# Substitutions in a minibinder against a ROXA-like winged helix protein

The target was a ROXA-like winged helix domain-containing protein from an unclassified Polynucleobacter.

Target sequence, possibly a single domain: MEKRFADPRQGATTSPEQLPNELSKQIAVLLRNLKLDQVETFMPGVAEYLSEPKPQAIFTPPEDALDIGQFKSLLSKQALVPHPQTRLLALGKTIFCNGEDMTLGQTPFTQKAWQTLAAKRLLKGSGFIANNPEDSLFEAYLAGWLIFAPNAERWL

Starting binder sequence: SSEEEKKKIKELKEIFKKMFKILDYALENASPEDTLKLLAKVVEKKEKVLKEFPDPDVDKFAINGIHRIIFKFMLKYGSNN

Here is the predicted structure of the unmutated complex.
């Protein structure tokens, strides 16, 4: 008696059977339409998930937020570090912070700055930043994800 | 026009962010079938948007978010098969 043919009929005979089998069919249709067979294509989405902050994370935007010009000037003098609850994840040269690709659509200098932050958890620098209020380093500062830490010296 | 293009890119990313927030909520609060229906609609929206505005940054932003939702869905409903 050969009923081990994956028992799809076994699921059909019980009340929860509709949910598992129908769900598997819906997943299969979706997977066919999204071309998920390439690691390079799929892994950035996984990295977004893995870089999501914990649900209880609290980020406080700076009270007297600098404008982009002041931000650039201060960065030439002080280190910028991730907030303790900020999650950084590198996938090759792509850097995810708190569920977002911070390197996407950014200048090469900003991309390299994120790579430094991910590797060393500290950015010291001058003379990179275009006067662009949509630069992702500046946006992360405004979100409270990155903070200026004059005391974040050689304790690394 | 370059400024208008940047503004459009930002606008489209915000639309997708809102849709991904709805999908994140559905993962926790809706049936798996309803969640998949919403995801299918987001995939259709991405295809329509990129047909009208073929921008590689918008494309990558949208597909990465879709893949994130798929991964979370599979972790929740597919990890025990």
């Amino acid at each position: 008696m050969e009923k081990r043919f994956a028992d799809p009929r076994q699921g059909a005979t019980t009340s929860p059977e509709q949910l598992p089998n129908e769900l598997s069919k819906q997943i299969a249709v979706l997977l066919r339409n999204l071309k998920l067979d390439q690691v390079e294509t799929f892994m950035p989405g996984v990295a977004e998930y893995l870089s999501e902050p914990k649900p209880q994370a609290i980020f406080t935007p700076p009270e007297d937020a600098l404008d982009i010009g002041q931000f650039k000037s201060l960065l030439s003098k002080q280190a910028l570090v991730p907030h303790p609850q900020t999650r950084l994840l590198a996938l090759g040269k792509t850097i995810f912070c708190n569920g977002e690709d911070m390197t996407l659509g950014q200048t090469p200098f900003t991309q390299k700055a994120w790579q430094t932050l991910a590797a060393k958890r500290l950015l010291k620098g001058s003379g990179f930043i275009a006067n662009n209020p949509e630069d992702s380093l500046f946006e992360a500062y405004l979100a409270g994800w990155l903070i200026f830490a004059p005391n974040a010296e050689r304790w690394l | 026009s370059s400024e208008e293009e940047k503004k459009k890119i930002k606008e489209l990313k915000e639309i997708f962010k809102k849709m991904f927030k709805i999908l994140d909520y559905a993962l926790e609060n809706a049936s798996p079938e309803d969640t998949l229906k919403l995801l299918a609609k987001v995939v259709e929206k991405k295809e329509k948007v990129l047909k009208e505005f073929p921008d590689p940054d918008v494309d990558k932003f949208a597909i990465n978010g879709i893949h994130r939702i798929i991964f979370k869905f599979m972790l929740k409903y597919g990890s025990n098969n």

All structures and binding outcomes described here came from computation, and none was measured experimentally.

## Pro32Phe

Pro32Phe left predicted binding essentially unchanged. Pro32, in binder helix 2, had rested against target Leu23, whereas phenylalanine found no lasting partner. The proline contact therefore seemed dispensable, and the starting sequence remained the working design.

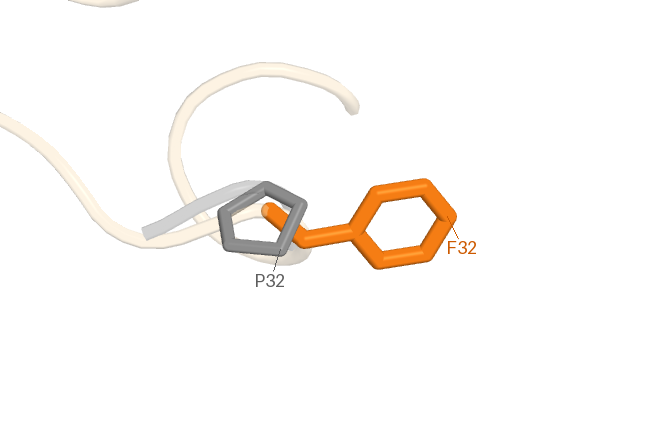
Pro32Phe, with the old side chain in gray laid onto the new pose and the new one in orange; target residues, blue in these close-ups, are too distant to appear. Each close-up shows one of several predicted models, with close polar atoms joined by dashes; the text follows the consensus of the predictions, so the two can differ.

## Phe73Met

The calculation was indifferent to Phe73Met, which was not retained. In binder helix 3, Phe73 had packed against target Ile27, and the more flexible methionine lost that contact. Elsewhere, binder Ile70 gained packing on target Phe42, while binder Asp24 and Lys72 lost, respectively, a like-charge approach and a salt bridge to target Glu52. These changes may have offset one another.

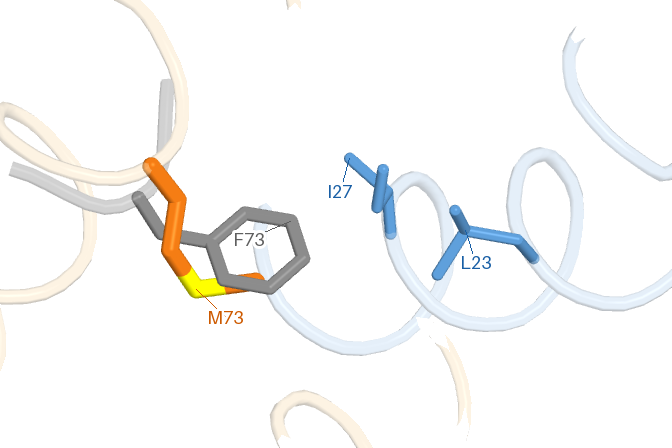
Phe73Met with target Leu23 and Ile27.

## Pro32Leu/Ala40Val

Pro32Leu/Ala40Val was predicted to bind better and became the working design. Both positions lay in binder helix 2. Leucine gave up the proline's contact with target Leu23, while Val40 brushed target Ile27 and Leu30, where alanine had made no consistent contact. A larger nonpolar group plausibly suited this hydrophobic helix face, although neither substitution was tested alone. Binder Asp24 and Lys72 again lost their interactions with target Glu52, and binder His67 stopped packing on target Leu36.

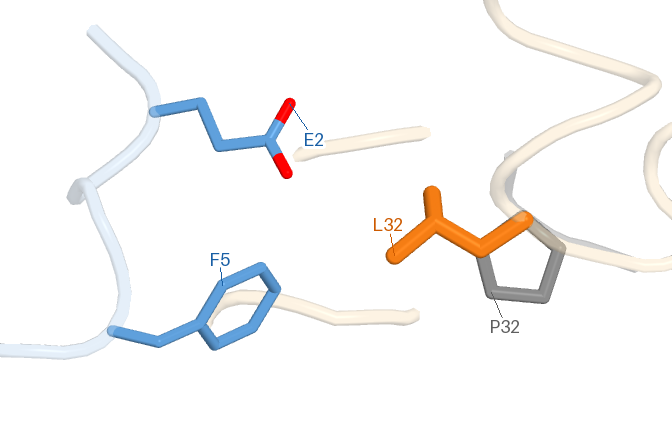
Pro32Leu, with the old binder laid onto the new pose, and target Glu2 and Phe5.

## Arg68Ala/Ile70Val

With Arg68Ala/Ile70Val, the modelled interface deteriorated sharply, and the pair was dropped. In binder helix 3, Arg68 had lain across target Gly45, Glu48 and Tyr49 and formed salt bridges with Glu48 and Glu52. Binder Ile70 had packed against target Leu34, Leu36 and Phe42. The variant removed a positive charge and shortened both side chains, but it could not be placed reliably, and this comparison could not apportion the loss.

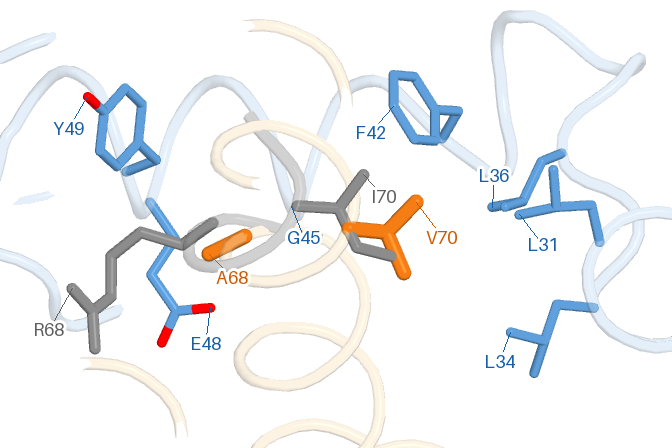
Arg68Ala/Ile70Val with target Leu34, Leu36, Phe42, Glu48 and Tyr49 among the residues drawn.

## Arg68Glu

Arg68Glu was strongly disfavored by the calculation and was discarded. It put a carboxylate where the binder's arginine had paired with target Glu48 and Glu52, and no dependable pose emerged. Lost salt bridges, probably compounded by repulsion, offered a likely explanation.

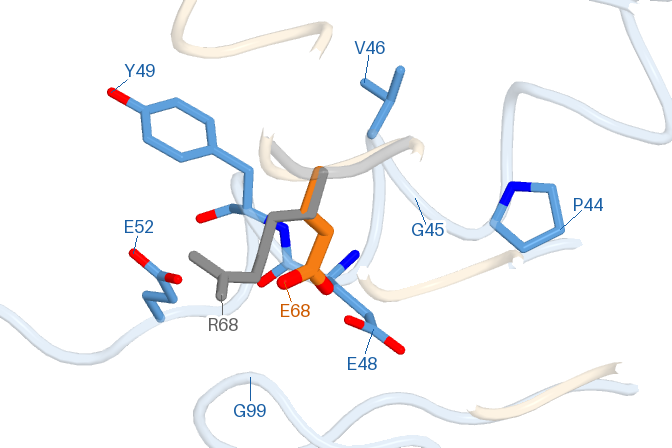
Arg68Glu laid onto the earlier pose, with target residues including Gly45, Glu48, Tyr49 and Glu52.

## Glu47Tyr

Glu47Tyr was predicted to bind about as well as the working design, which was kept. Neither glutamate nor tyrosine at this position in binder helix 2 made persistent contact with the target. The added aromatic surface apparently had nothing to settle against.

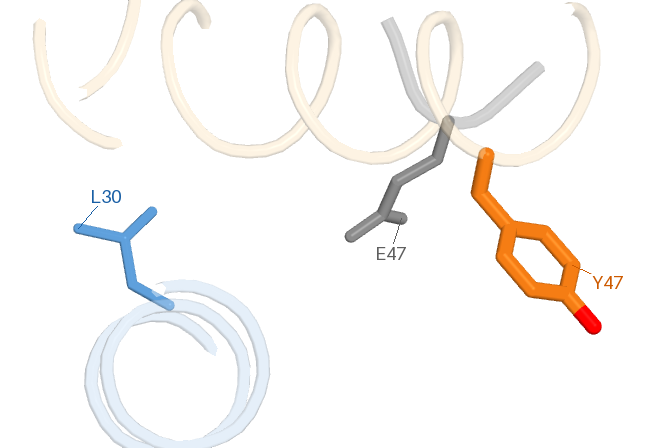
Glu47Tyr with target Leu30.

## Ile70Ala

Ile70Ala was predicted to impair binding and was set aside. The binder's isoleucine had packed among target Leu34, Leu36 and Phe42, whereas alanine only grazed Leu31, Leu34 and Leu36. Binder Val43 also lost its packing on target Leu30, and binder Asp24 again approached target Glu52. A methyl group was probably too small to fill this hydrophobic patch.

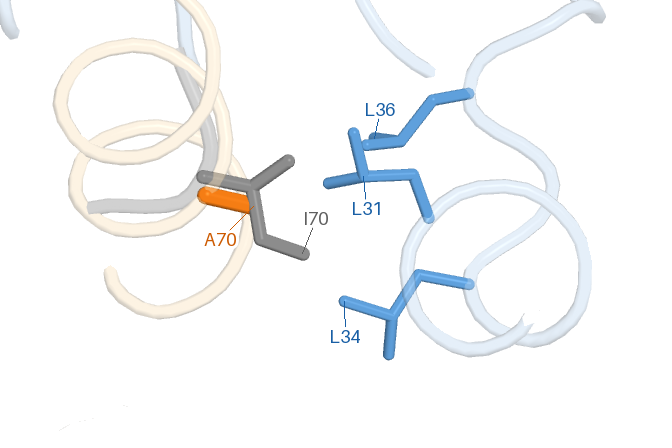
Ile70Ala, with the old binder laid onto the new pose, and target Leu31, Leu34 and Leu36.

## Met74Ala

The modelled interface neither improved nor deteriorated appreciably with Met74Ala, so methionine stayed. Met74, in binder helix 3, had only skimmed target Phe42, and alanine lost even that contact. Binder Glu33, Phe61 and Asn64 gained packing on target Pro20, Leu104 and Pro44, respectively. Either the methionine had contributed little or these gains compensated for it.

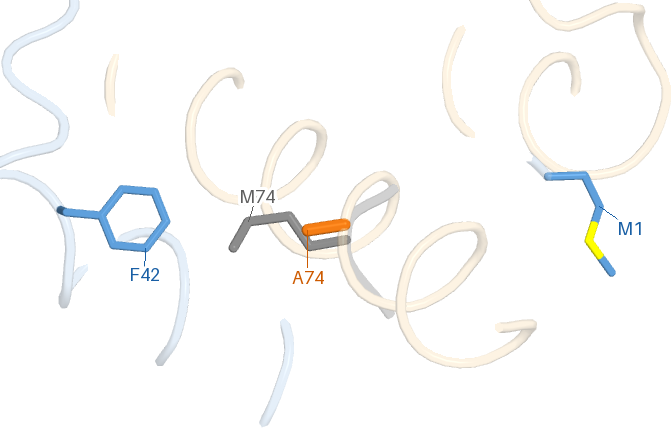
Met74Ala with target Met1 and Phe42.

## Arg68Asn

Arg68Asn was much less likely to bind, by the model, and was not adopted. No reliable complex was obtained. Asparagine is polar but short and neutral, so it could hardly replace the arginine's salt bridges to target Glu48 and Glu52 or its packing along Tyr49. The result suggested that losing arginine was costly even without introducing a negative charge.

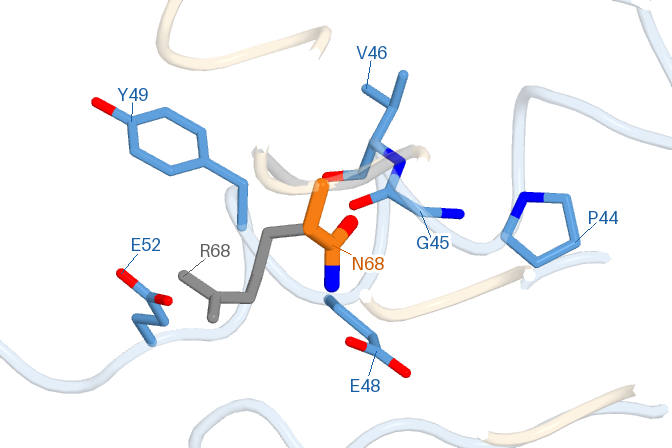
Arg68Asn laid onto the earlier pose, with target residues including Gly45, Glu48, Tyr49 and Glu52.

## Lys10Glu/Lys60Glu

The calculation heavily disfavored Lys10Glu/Lys60Glu, and both lysines were kept. Lys10, in binder helix 1, had made glancing contact with target Glu134, and Lys60, in helix 3, had packed against target Leu104 in a loop. The variant had no well-defined pose. Added negative charge may have been unwelcome near Glu134 or the acidic residues preceding Leu104, but the two substitutions were not separated.

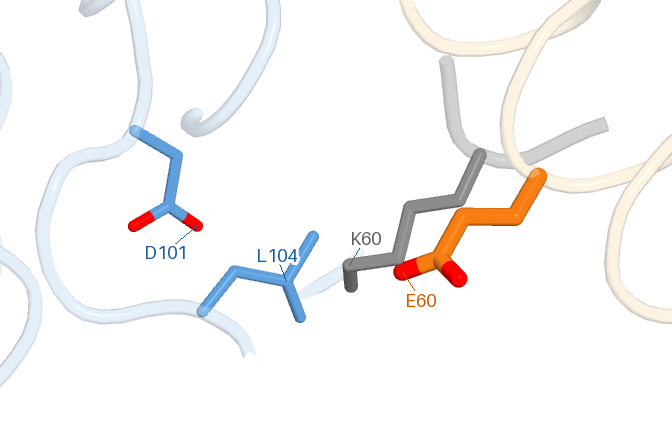
Lys60Glu with target Asp101 and Leu104.

## Lys72Glu

Lys72Glu was predicted to bind far worse and was rejected. Lys72, in binder helix 3, had packed against target Tyr49, and the glutamate variant could not be positioned with confidence. The lysine's salt bridge to target Glu52 was already absent from the working design, so breaking it was not the explanation. Repulsion from Glu52, perhaps with poorer packing on the tyrosine, seemed more likely.

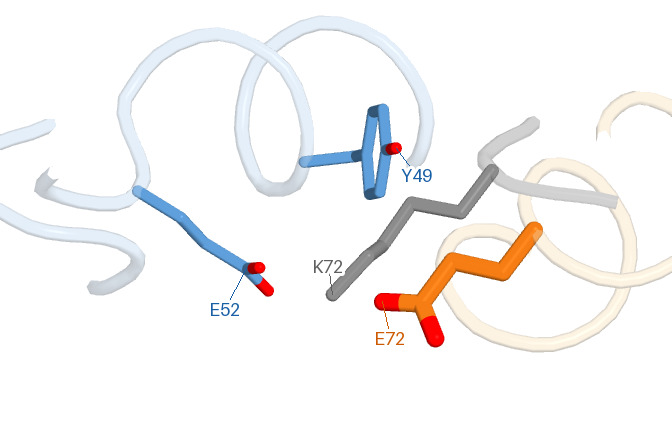
Lys72Glu with target Tyr49 and Glu52.

## Glu47Asp/Ile70Val

Glu47Asp/Ile70Val made little difference to predicted binding and was not carried forward. Binder Asp47 lightly touched target Asn33, where glutamate had lacked a steady partner. Binder Val70 kept the packing on target Leu36 and Phe42 but lost that on Leu34. Valine thus seemed large enough where alanine had not been, at least alongside Asp47. This pointed to arginine removal as the likelier cause of the loss with Arg68Ala/Ile70Val.

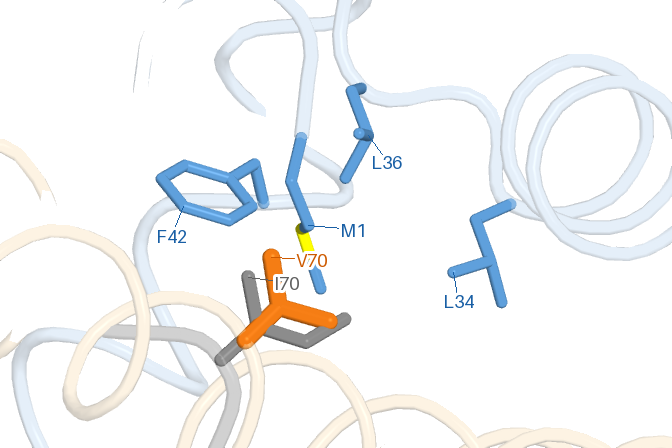
Ile70Val with target Met1, Leu34, Leu36 and Phe42.

## Leu75Ala

The modelled interface deteriorated markedly with Leu75Ala, and leucine was retained. Alanine at this position in binder helix 3 still packed on target Tyr49, but neighboring contacts suffered. Binder Phe71 lost Tyr49, binder Arg68 lost target Gly45, and binder His67 lost its hydrogen bond to the backbone of target Thr41.

Binder Lys10 gained packing on target Glu134, and binder Lys72 regained its salt bridge to target Glu52, although binder Asp24 also drew near that glutamate. The leucine's bulk may have helped seat the whole helix.

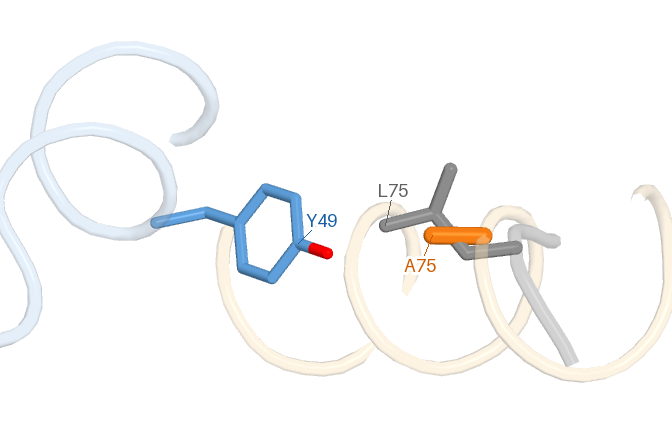
Leu75Ala with target Tyr49.

## Arg68Glu/Lys72Arg

Arg68Glu/Lys72Arg was far less likely to bind, by the model, and was abandoned. The binder stood to lose the Arg68 salt bridges to target Glu48 and Glu52, while keeping a positive charge at position 72, where lysine had packed on target Tyr49. As with Arg68Glu alone, no credible pose resulted. Arginine one turn along the helix did not rescue the charge reversal, and its own effect remained unknown.

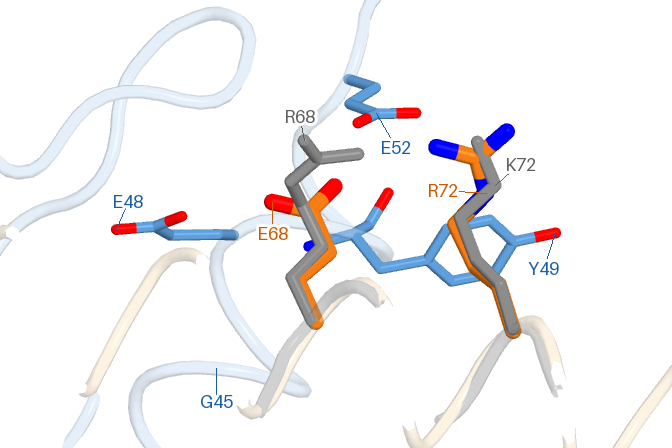
Arg68Glu/Lys72Arg laid onto the earlier pose, with target Gly45, Glu48, Tyr49 and Glu52.

## His67Phe

His67Phe was predicted to impair binding severely and was not kept. His67, in binder helix 3, had hydrogen-bonded to the backbone of target Leu34 and Thr41 while packing against Thr41 and Phe42. Phenylalanine offers a ring without the nitrogens needed for those bonds, and the variant's placement was uncertain. The site probably needed a polar ring to satisfy the target backbone, although the extra bulk may also have interfered.

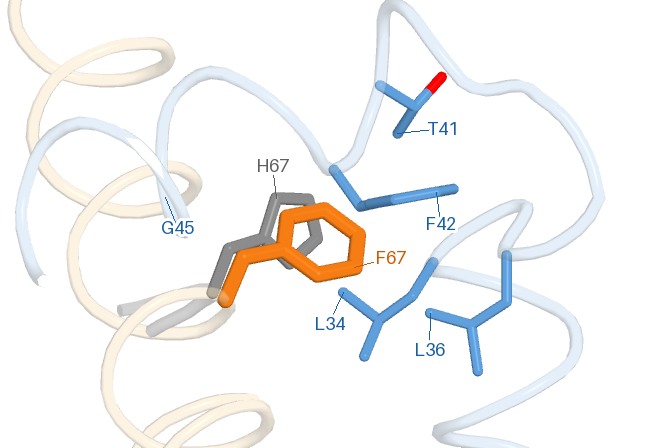
His67Phe with target Leu34, Leu36, Thr41, Phe42 and Gly45.

## Ile63Leu

Ile63Leu was favored by the calculation and joined the working design. In binder helix 3, isoleucine had just reached target Leu34, while leucine lightly touched both Leu34 and Thr41. Binder Leu36 also gained packing on target Leu23. Leucine's different branching and greater helix propensity may have improved the fit, though such faint contacts did not fully explain the gain.

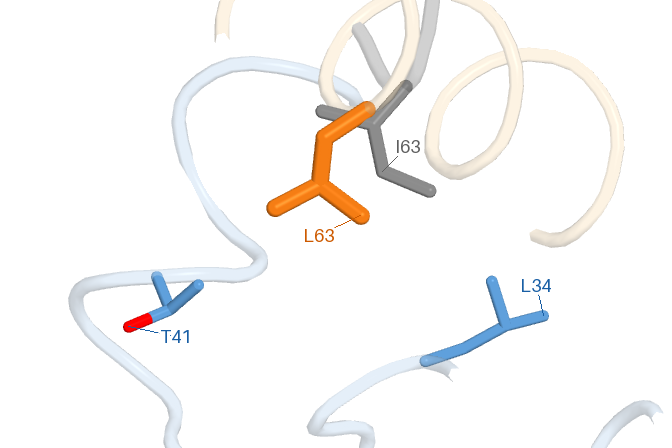
Ile63Leu with target Leu34 and Thr41.

## Leu63His/Asn64Ser

Predicted binding was much worse for Leu63His/Asn64Ser, which was discarded. Binder Leu63 had lightly contacted target Leu34 and Thr41, and binder Asn64 had skirted target Pro44, Gly45, Glu48 and Asp101. The variant yielded no trustworthy pose. A polar ring beside target Leu34 or a shorter side chain at binder position 64 could have been responsible, but the marginal original contacts did not account for so large a loss.

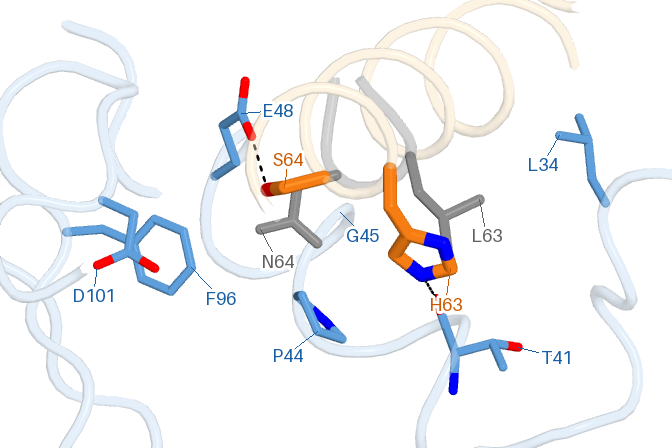
Leu63His/Asn64Ser with target residues including Leu34, Thr41, Pro44, Glu48 and Asp101.

## Arg68Ile

With Arg68Ile, the modelled interface deteriorated drastically, and arginine again stayed. Isoleucine offered nonpolar surface for target Gly45 and Tyr49 but no charge for Glu48 and Glu52, and the complex could not be modelled reliably. Together with the alanine, glutamate and asparagine variants, this suggested that binder position 68 needed length and positive charge.

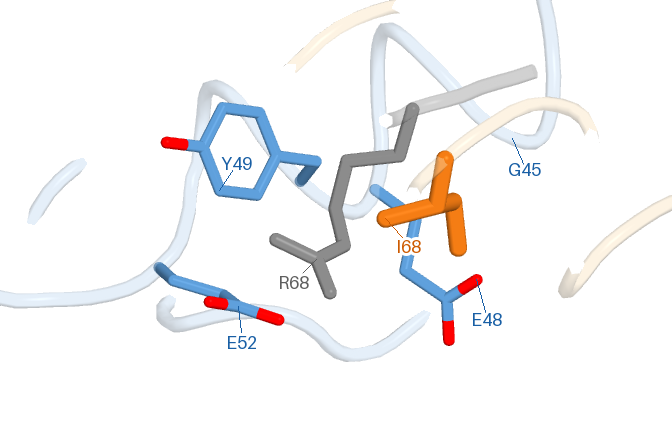
Arg68Ile with target Gly45, Glu48, Tyr49 and Glu52.

## Asp57Ile

Asp57Ile was predicted to improve binding and was carried forward. Asp57, in binder helix 3, had only fleetingly touched target Leu104 and Gly105, whereas isoleucine packed against both. A branched hydrocarbon probably suited this nonpolar stretch of loop better than a carboxylate, which is costly to withdraw from water.

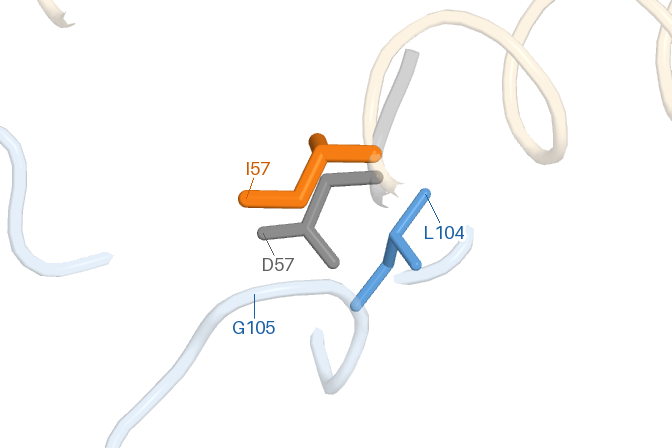
Asp57Ile with target Leu104 and Gly105.

## Final design and target preferences

The best design overall carried Pro32Leu/Ala40Val/Asp57Ile/Ile63Leu. It was predicted to bind far better than the starting design, with a confidently modelled interface.

Final binder sequence: SSEEEKKKIKELKEIFKKMFKILDYALENASLEDTLKLLVKVVEKKEKVLKEFPDPIVDKFALNGIHRIIFKFMLKYGSNN

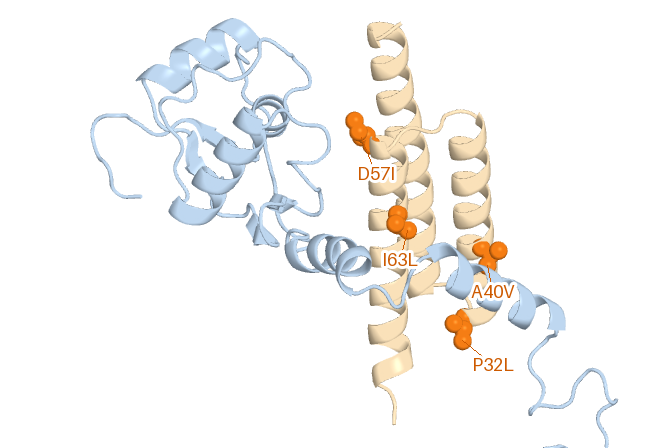
The final complex, with the target in pale blue, the binder in pale orange and the side chains that differ from the start as orange spheres.

The predictions favored an interface carried mainly by binder helix 3. Its most sensitive positions called for a long, positive arginine at 68 facing target Glu48 and Glu52, and a hydrogen-bonding histidine at 67 facing the backbone of target Leu34 and Thr41. Binder Phe71, Lys72 and Leu75 surrounded target Tyr49, with lysine favored over glutamate at 72 and leucine over alanine at 75. Phe71 itself was never varied.

Elsewhere, the calculation favored aliphatic side chains: isoleucine, or possibly valine, at binder position 70 against target Leu36 and Phe42, leucine at 63 near target Leu34, and isoleucine at 57 against target Leu104 and Gly105. Val40, introduced together with Leu32, joined binder Leu36, Leu39 and Val43 along the target helix spanning Leu23 to Leu34. Binder Lys17 formed an untested salt bridge with target Glu100, while positions 32, 47, 73 and 74 tolerated the replacements tried.

The predictions argued against the combined Lys10Glu/Lys60Glu and Leu63His/Asn64Ser substitutions, without singling out either member. More clearly, they disfavored an acidic or neutral residue at binder position 68, glutamate at 72, a nonpolar ring at 67, and trimming position 70 or 75 to alanine.